The starting design was a nanobody whose three binding loops lay across a helix, several strands and a basic loop of the ribonuclease P protein component from Parcubacteria group bacterium ADurb.Bin016. All structures and outcomes described here were computed, and none was measured.

Target sequence: MLKKQYHLTKKKDFNRLFKAAETKYYGKLIGVRVVTNGLNYNRFGFIVSRRYCRLATERNLIKRRLASIVKENLCKMVKGYDIVIVVIAPYSLLKFDDLQQELIKAWKKLKLIV

Starting nanobody: QVQLVESGGGLVQAGGSLRLSCAASGRIDDSDDMGWFRQAPGKEREFVAVVNLMFGLTDYAHSVKGRFTISRDNAKNTVYLQMNSLKPEDTAVYYCAVSEGFQFPYGEKYWGQGTQVTVSS

Folding the sequences together gives this model.
């Protein structure tokens, strides 16, 4: 389980990510946006829309999968960023291994993992 | 299916104001962004302003910051663009669009037909 300190919770923090000049990664399953935060750790927001995951149980399951992937890779990541991860593909395509593979690809491209 | 209808365009003198409206028919996802783009003759379509429906967050192109304000009326599924201190370079067709949340200026899935704004010197 990803500890509470690593979650984005306040509207103002999402505002900084929203106002970042451009999307950092836009893939087949997920989009990722990143902004510096001035902390010694990263924080994560997860957005899963009803368009892609109609049921609340589906949205919660996908959010938990994303959080698990983040937790498994947290120690490898460059610190000091706020990160939002947005699901952009239907629930049926959001298998754990595929999400993990694309998240790692996104983080490498964004230079958040070496 | 969602249809977007813009209104409020027209001819205005430099320094004047206009308010554009974009009414959406059908259901917009709570997480979507709604916004405005513009295209002047011979130029690429460019981002103007956006509001995220989930959080009410707004953002603007640098060229319009401080002059334009985007707002929304959730009850009517409508987004507004208040344009103040208009300049001749603001002359363009203004398009309303809906996109994936936090993906602006990407992921647009619905577009309006556009409304002409002409700013005379």
């Amino acid at each position: 389980m990803l500890k509470k300190q690593y979650h984005l919770t306040k509207k103002k923090d999402f505002n900084r990510l929203f106002k970042a000049a451009e999307t950092k990664y836009y893939g087949k399953l997920i989009g990722v946006r990143v902004v510096t935060n001035g902390l010694n750790y990263n924080r994560f927001g997860f957005i899963v829309s009803r368009r892609y995951c109609r049921l609340a149980t589906e949205r919660n399951l996908i959010k938990r999968r994303l959080a698990s992937i983040v937790k498994e890779n947290l120690c490898k990541m460059v610190k000091g960023y706020d990160i939002v991860i947005v699901v952009i593909a239907p629930y049926s395509l959001l298998k754990f291994d595929d999400l993990q593979q694309e998240l790692i690809k996104a983080w490498k491209k964004l230079k958040l993992i070496v | 299916q969602v249809q977007l209808v813009e209104s409020g365009g027209g001819l205005v003198q430099a320094g004047g104001s206009l308010r554009l409206s974009c009414a959406a028919s059908g259901r917009i996802d709570d997480s979507d962004d709604m916004g405005w783009f513009r295209q002047a003759p011979g130029k690429e379509r460019e981002f103007v302003a956006v509001v995220n429906l989930m959080f009410g967050l707004t953002d603007y192109a640098h060229s319009v910051k401080g002059r334009f304000t985007i707002s929304r009326d959730n009850a009517k599924n409508t987004v507004y663009l208040q344009m103040n201190s208009l300049k001749p370079e603001d002359t363009a067709v203004y398009y309303c669009a809906v996109s994936e949340g936090f993906q602006f200026p990407y992921g647009e899935k619905y577009w309006g037909q556009g409304t002409q704004v002409t700013v005379s010197s």

Residues are numbered sequentially along each chain, not by an antibody scheme. Binder Leu57, Phe102 and Phe104 were among the side chains surrounding Phe18 on the target helix. At the basic loop, binder Asp30 formed a salt bridge with target Arg50, while binder Asp32 and Glu100 paired with target Arg51. Each candidate was compared with its parent, the best design up to that point.

The first candidate, Gln103Phe in CDR3, ranked far lower than the parent. The glutamine had rested against Tyr26 on a target strand. A phenyl ring might have suited that aromatic neighbour, but the mutant could not be placed reliably, leaving the loss unexplained.

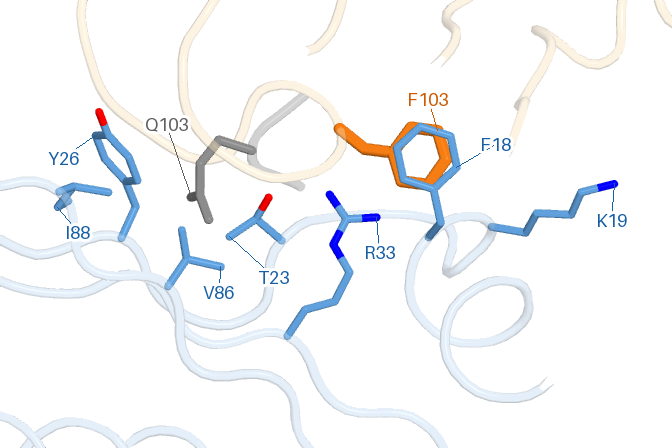
Gln103Phe overlaid on the parent's pose near target Tyr26, Arg33 and Val86, with the old side chain gray, the new one orange and target residues blue. Dashes in these pictures mark polar contacts in a single prediction; the text counts only contacts that most of the models share.

Asp29Ser, Val50Pro and Lys109Leu together were predicted to be very harmful. Asp29 had hydrogen-bonded to the backbone of target Arg50 and Arg51, Val50 had touched target Phe18, and Lys109 had sat near the similarly charged Arg51. No dependable pose emerged. Any relief of repulsion may have been outweighed by losing the aspartate or straining CDR2 with proline.

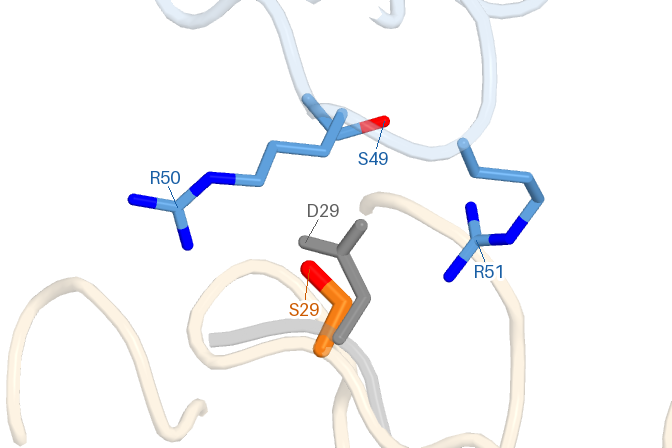
Asp29Ser on the parent's pose, beside target Ser49, Arg50 and Arg51.

Phe55His with Lys109Glu underperformed badly in silico. Phe55 in CDR2 had leaned on target Phe14, with a backbone hydrogen bond to target Lys11. Histidine is less hydrophobic, whereas glutamate should complement target Arg51, but the mutant's placement was uncertain and the effects could not be separated.

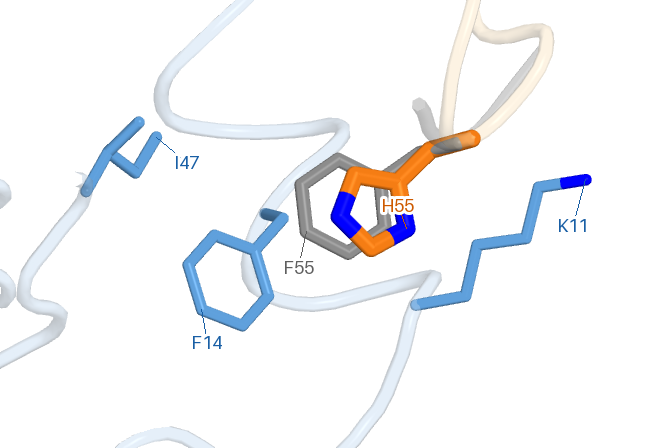
Phe55His on the parent's pose, with target Lys11, Phe14 and Ile47.

Pairing Asp32Pro with Phe104Tyr also ranked far lower. Proline removed the CDR1 carboxylate that had paired with target Arg51, and tyrosine added a hydroxyl to a ring that had lain against target Phe18. Either could account for the absence of a credible complex.

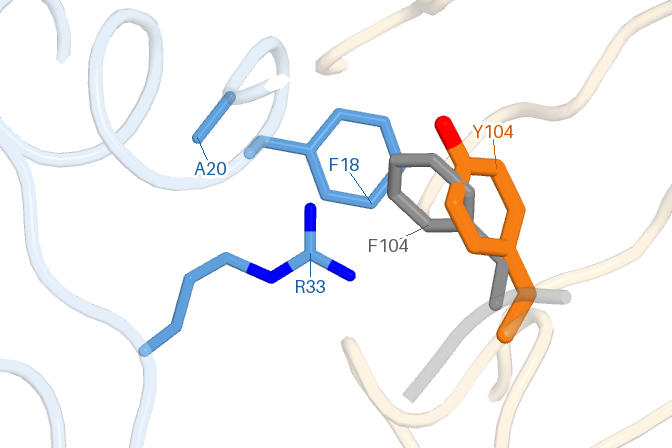
Phe104Tyr on the parent's pose, near target Phe18, Ala20 and Arg33.

The combination of Asp30Trp, Glu100Gly and Gln103Leu was predicted to be strongly harmful. It removed acidic partners of target Arg50 and Arg51 and altered the side chain next to target Tyr26. Poorer charge complementarity was a plausible cause, although no reliable pose was available to confirm it.

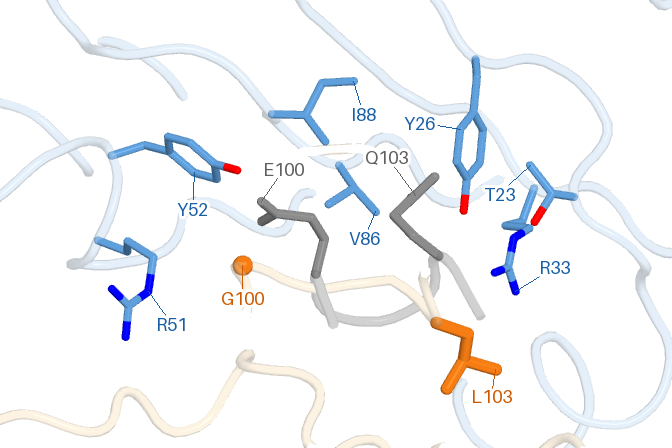
Glu100Gly and Gln103Leu, with target Tyr26, Arg51 and Tyr52.

A candidate carrying Val50Ile and Phe102Ile fell far below the parent. Phe102 had reached into a hydrophobic patch formed by target Phe14, Leu17, Phe18 and Ile47, with Val50 also bordering Phe18. The mutant found no settled position, perhaps because isoleucine filled that patch less well than a ring or crowded position 50.

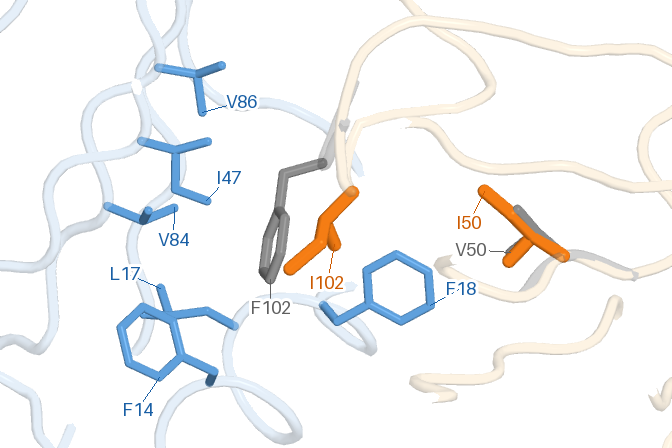
Phe102Ile and Val50Ile on the parent's pose, among target Phe14, Leu17, Phe18 and Ile47.

Thr58Trp, Phe104Met and Lys109Gln jointly ranked much lower, again without a trustworthy pose. Thr58 had only grazed target Asn15, Phe18 and Lys19, and tryptophan may have been too bulky there. Methionine also gave up aromatic packing against Phe18, and neutralising Lys109 did not rescue the combination.

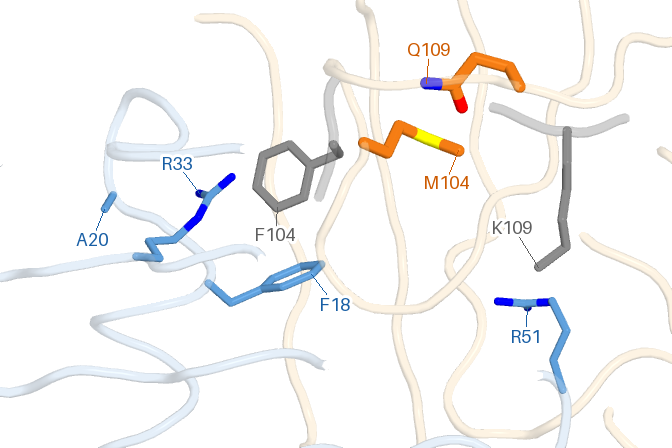
Phe104Met and Lys109Gln on the parent's pose, with target Phe18, Arg33 and Arg51.

Asp33Leu alone was predicted to do great harm. This CDR1 aspartate had contacted target Phe18, seemingly a good partner for leucine, yet the mutant's binding mode was unresolved. The contacts offered no explanation, though the aspartate may have helped shape the loop.

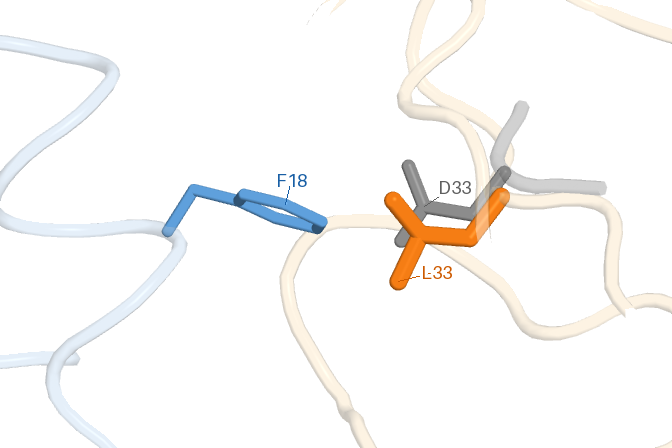
Asp33Leu beside target Phe18.

In CDR2, Phe55Gly with Thr58Pro underperformed by a wide margin in silico. Glycine deleted the ring that had covered target Phe14, and proline constrained the backbone close to the target helix. Lost packing or a distorted loop could explain why no convincing pose was found.

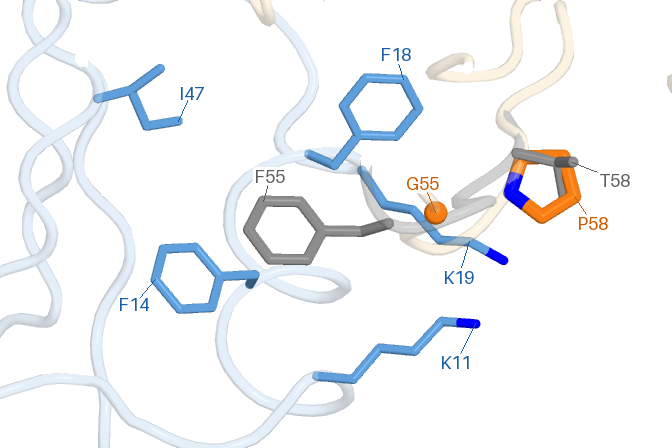
Phe55Gly and Thr58Pro on the parent's pose, facing target Lys11, Phe14, Phe18 and Lys19.

Ser31Asp, Thr58Ile and Phe104Glu together ranked far lower. Ser31 had only brushed target Ile47 and Ser49, and Thr58 was similarly peripheral, but glutamate put a charge where a ring had met target Phe18. Burying it would probably be costly, although the model was too uncertain to assign blame.

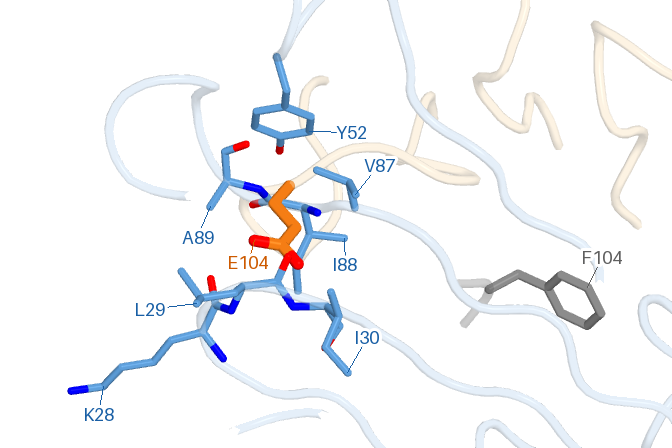
Phe104Glu in an overlay on the parent's pose, with target Lys28, Leu29, Ile30, Tyr52 and Ile88 drawn.

Asp29Arg, Phe55Ile and Glu100Met were predicted to be severely harmful as a set. They brought positive charge toward target Arg50 and Arg51, removed a salt bridge to Arg51 and replaced the ring on target Phe14. Repulsion may have contributed to the lack of a defined pose.

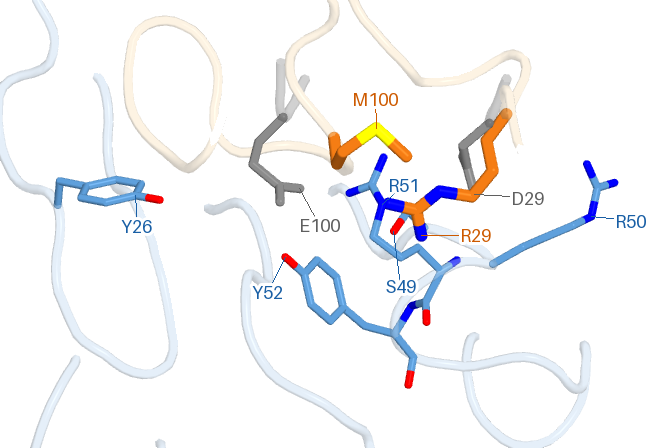
Asp29Arg and Glu100Met on the parent's pose, near target Arg50, Arg51 and Tyr52.

Tyr106Glu in CDR3 was predicted to be harmless, ranking about level with the parent. The tyrosine had made no consistent target contact, whereas glutamate formed a salt bridge with target Lys24. The cost of shedding water from those charges may have cancelled the gain, and the mutation was not kept.

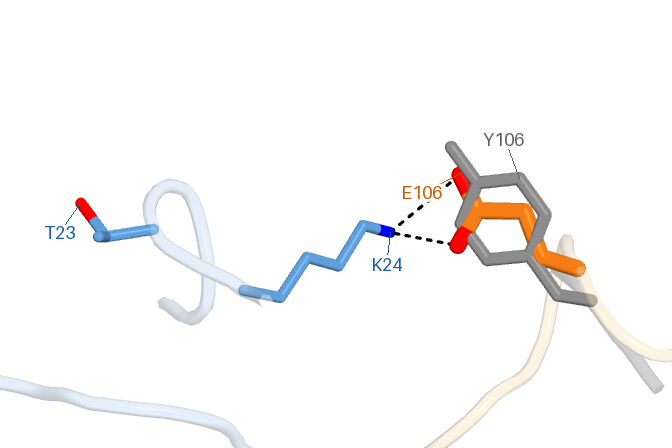
Tyr106Glu with target Thr23 and Lys24.

Ser31Thr, Glu100Pro and Gln103Phe together outperformed the parent in silico. Thr31, with its extra methyl group, turned a glancing contact with target Ile47 into packing. Pro100 settled against target Ile88, giving up the glutamate's bonds to target Arg51 and Tyr52. Phe103 kept the contact with target Tyr26 and extended across Gly31, Val32, Arg33 and Val86 on the target's strands. Elsewhere, binder Asp29 lost its hydrogen bond to the Arg51 backbone, Asp59 left target Lys19, and Phe104 lost its backbone bond to target Arg33.

Hydrophobic packing appeared to have more than repaid these losses. Because Gln103Phe alone had ranked far lower, any benefit from the ring presumably depended on its companions, perhaps through proline reshaping CDR3. All three mutations were carried forward.

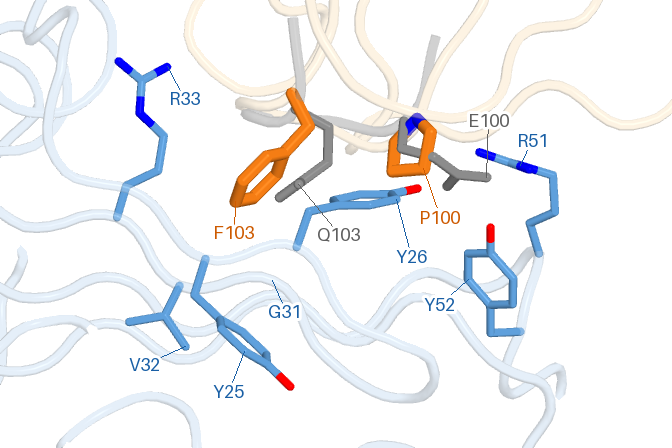
Gln103Phe and Glu100Pro, with target Tyr26, Gly31, Val32, Arg33, Arg51 and Tyr52.

Adding Ser99Ala and Lys109Asp gave a candidate that ranked higher still. Position 99 made only slight contact with target Arg51 before and after. Lys109 had no stable partner in this parent, but aspartate formed a salt bridge with Arg51 and a hydrogen bond to target Tyr52, the bonds once supplied by Glu100. This made it the likelier contributor, though it was not tested alone. A backbone hydrogen bond from binder Glu108 to target Tyr26, gained in the previous step, disappeared. Both mutations were retained.

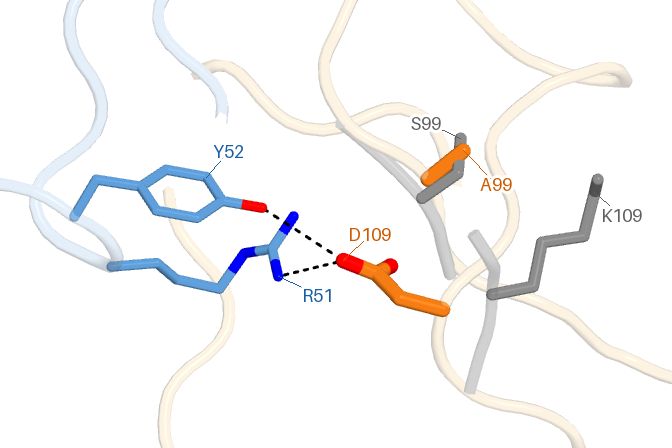
Lys109Asp and Ser99Ala beside target Arg51 and Tyr52.

Tyr106Phe was predicted to be highly harmful. By now Tyr106 lay against target Lys24, and phenylalanine held no lasting contact, although binder Pro100 gained one with target Tyr52. Since only a hydroxyl had been removed, that group probably helped hold the ring beside the lysine. The tolerance of glutamate, albeit in an earlier parent, was also consistent with a preference for a polar tip.

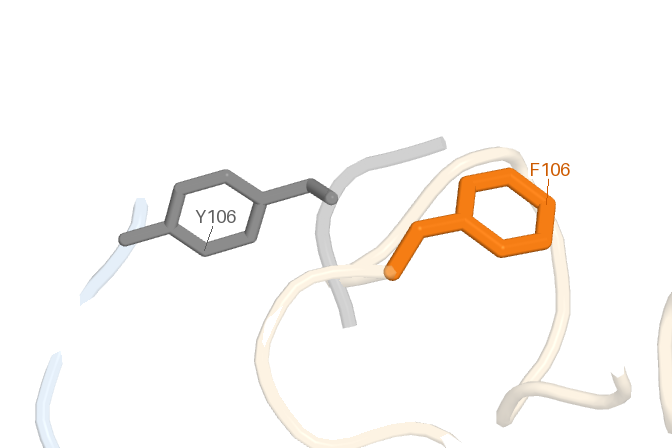
Tyr106Phe with the parent overlaid on the new pose and no target residue near enough to draw.

With Asp29Asn and Phe103Ser, the design ranked far below its parent. Asn29 still touched target Arg50 but lost the salt bridge, the hydrogen bond to its backbone and the contact with target Ser49. Ser103 reached only target Tyr26, uncovering most of the strand surface beneath the former ring. Binder Thr31 left target Ile47, Phe102 exchanged target Val84 for contacts with Tyr26 and Arg33, and Pro100 met target Tyr52. Both the lost charge and the lost bulk could have mattered.

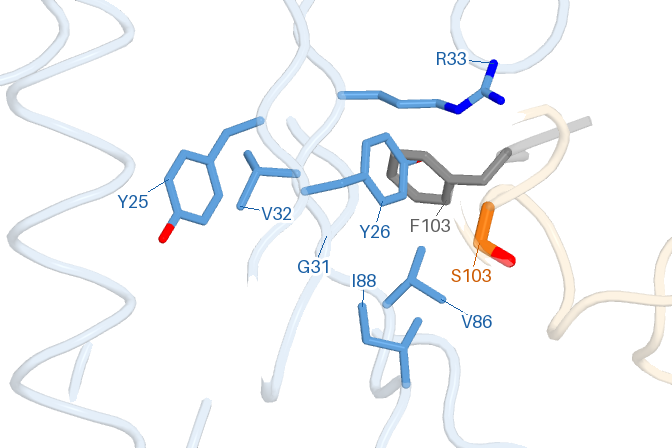
Phe103Ser over target Tyr26, Gly31, Val32, Arg33 and Val86.

Pro105Arg in CDR3 was predicted to be helpful and was carried forward. Neither side chain contacted the target consistently, and the only new contact lay elsewhere, between binder Arg27 and target Arg51. Direct contacts thus did not explain the gain, though releasing the proline's constraint may have let the loop settle differently.

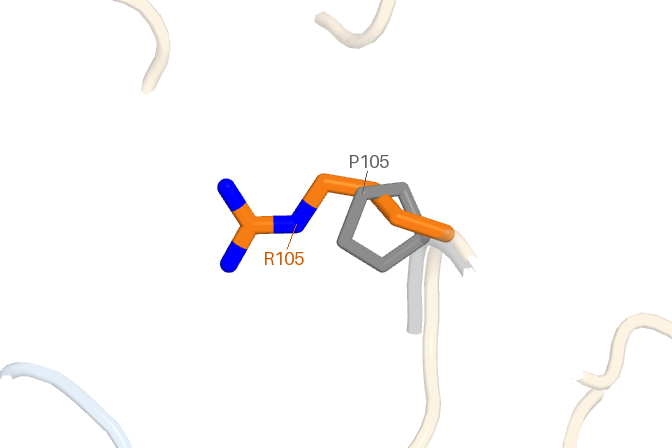
Pro105Arg, with no target residue close enough to be shown.

Phe55Tyr, Ala99Asn and Asp109Glu together underperformed in silico and were not kept. Tyr55 preserved the contacts with target Lys11 and Phe14, Asn99 still only skimmed target Arg51, and Glu109 kept the bonds to Arg51 and Tyr52. Binder Phe103 lost target Lys24, while Pro100 and Tyr106 gained target Tyr52 and Tyr26, respectively. The contacts gave no clear cause, although the larger side chains may have disturbed the fit.

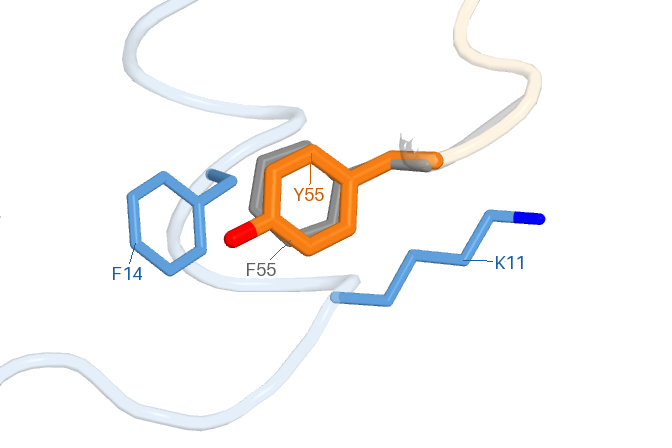
Phe55Tyr with target Lys11 and Phe14.

The best design overall carried Ser31Thr, Ser99Ala, Glu100Pro, Gln103Phe, Pro105Arg and Lys109Asp. It ranked far higher than the start, and its interface was predicted with confidence.

Final nanobody: QVQLVESGGGLVQAGGSLRLSCAASGRIDDTDDMGWFRQAPGKEREFVAVVNLMFGLTDYAHSVKGRFTISRDNAKNTVYLQMNSLKPEDTAVYYCAVAPGFFFRYGEDYWGQGTQVTVSS

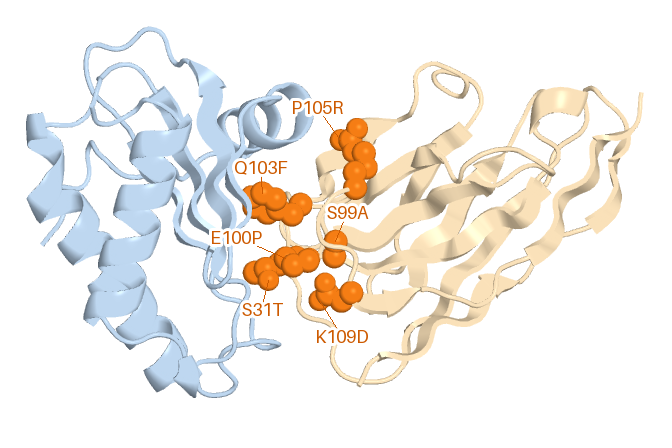
The final complex, with the target pale blue, the binder pale orange and side chains that differ from the start as orange spheres.

The predictions favored a binder with a hydrophobic centre and an acidic edge. Binder Phe55, Leu57 and Phe102 covered the target helix around Phe14 and Phe18, while Phe103, in the company of Pro100 and Thr31, spread over the strands. Aspartates at binder positions 29, 32 and 109 complemented target Arg50 and Arg51, and Tyr106 both packed against and hydrogen-bonded to target Lys24. Arginine was preferred to proline at binder position 105 despite lacking a steady contact. The clearest changes to avoid, each tested alone, were leucine at 33, removal of the Tyr106 hydroxyl and introduction of Phe103 without its companions. On the weaker evidence of combined mutations, the predictions also disfavored replacing the phenylalanines at 55, 102, 103 or 104, or stripping the CDR1 carboxylates that faced the target's basic loop.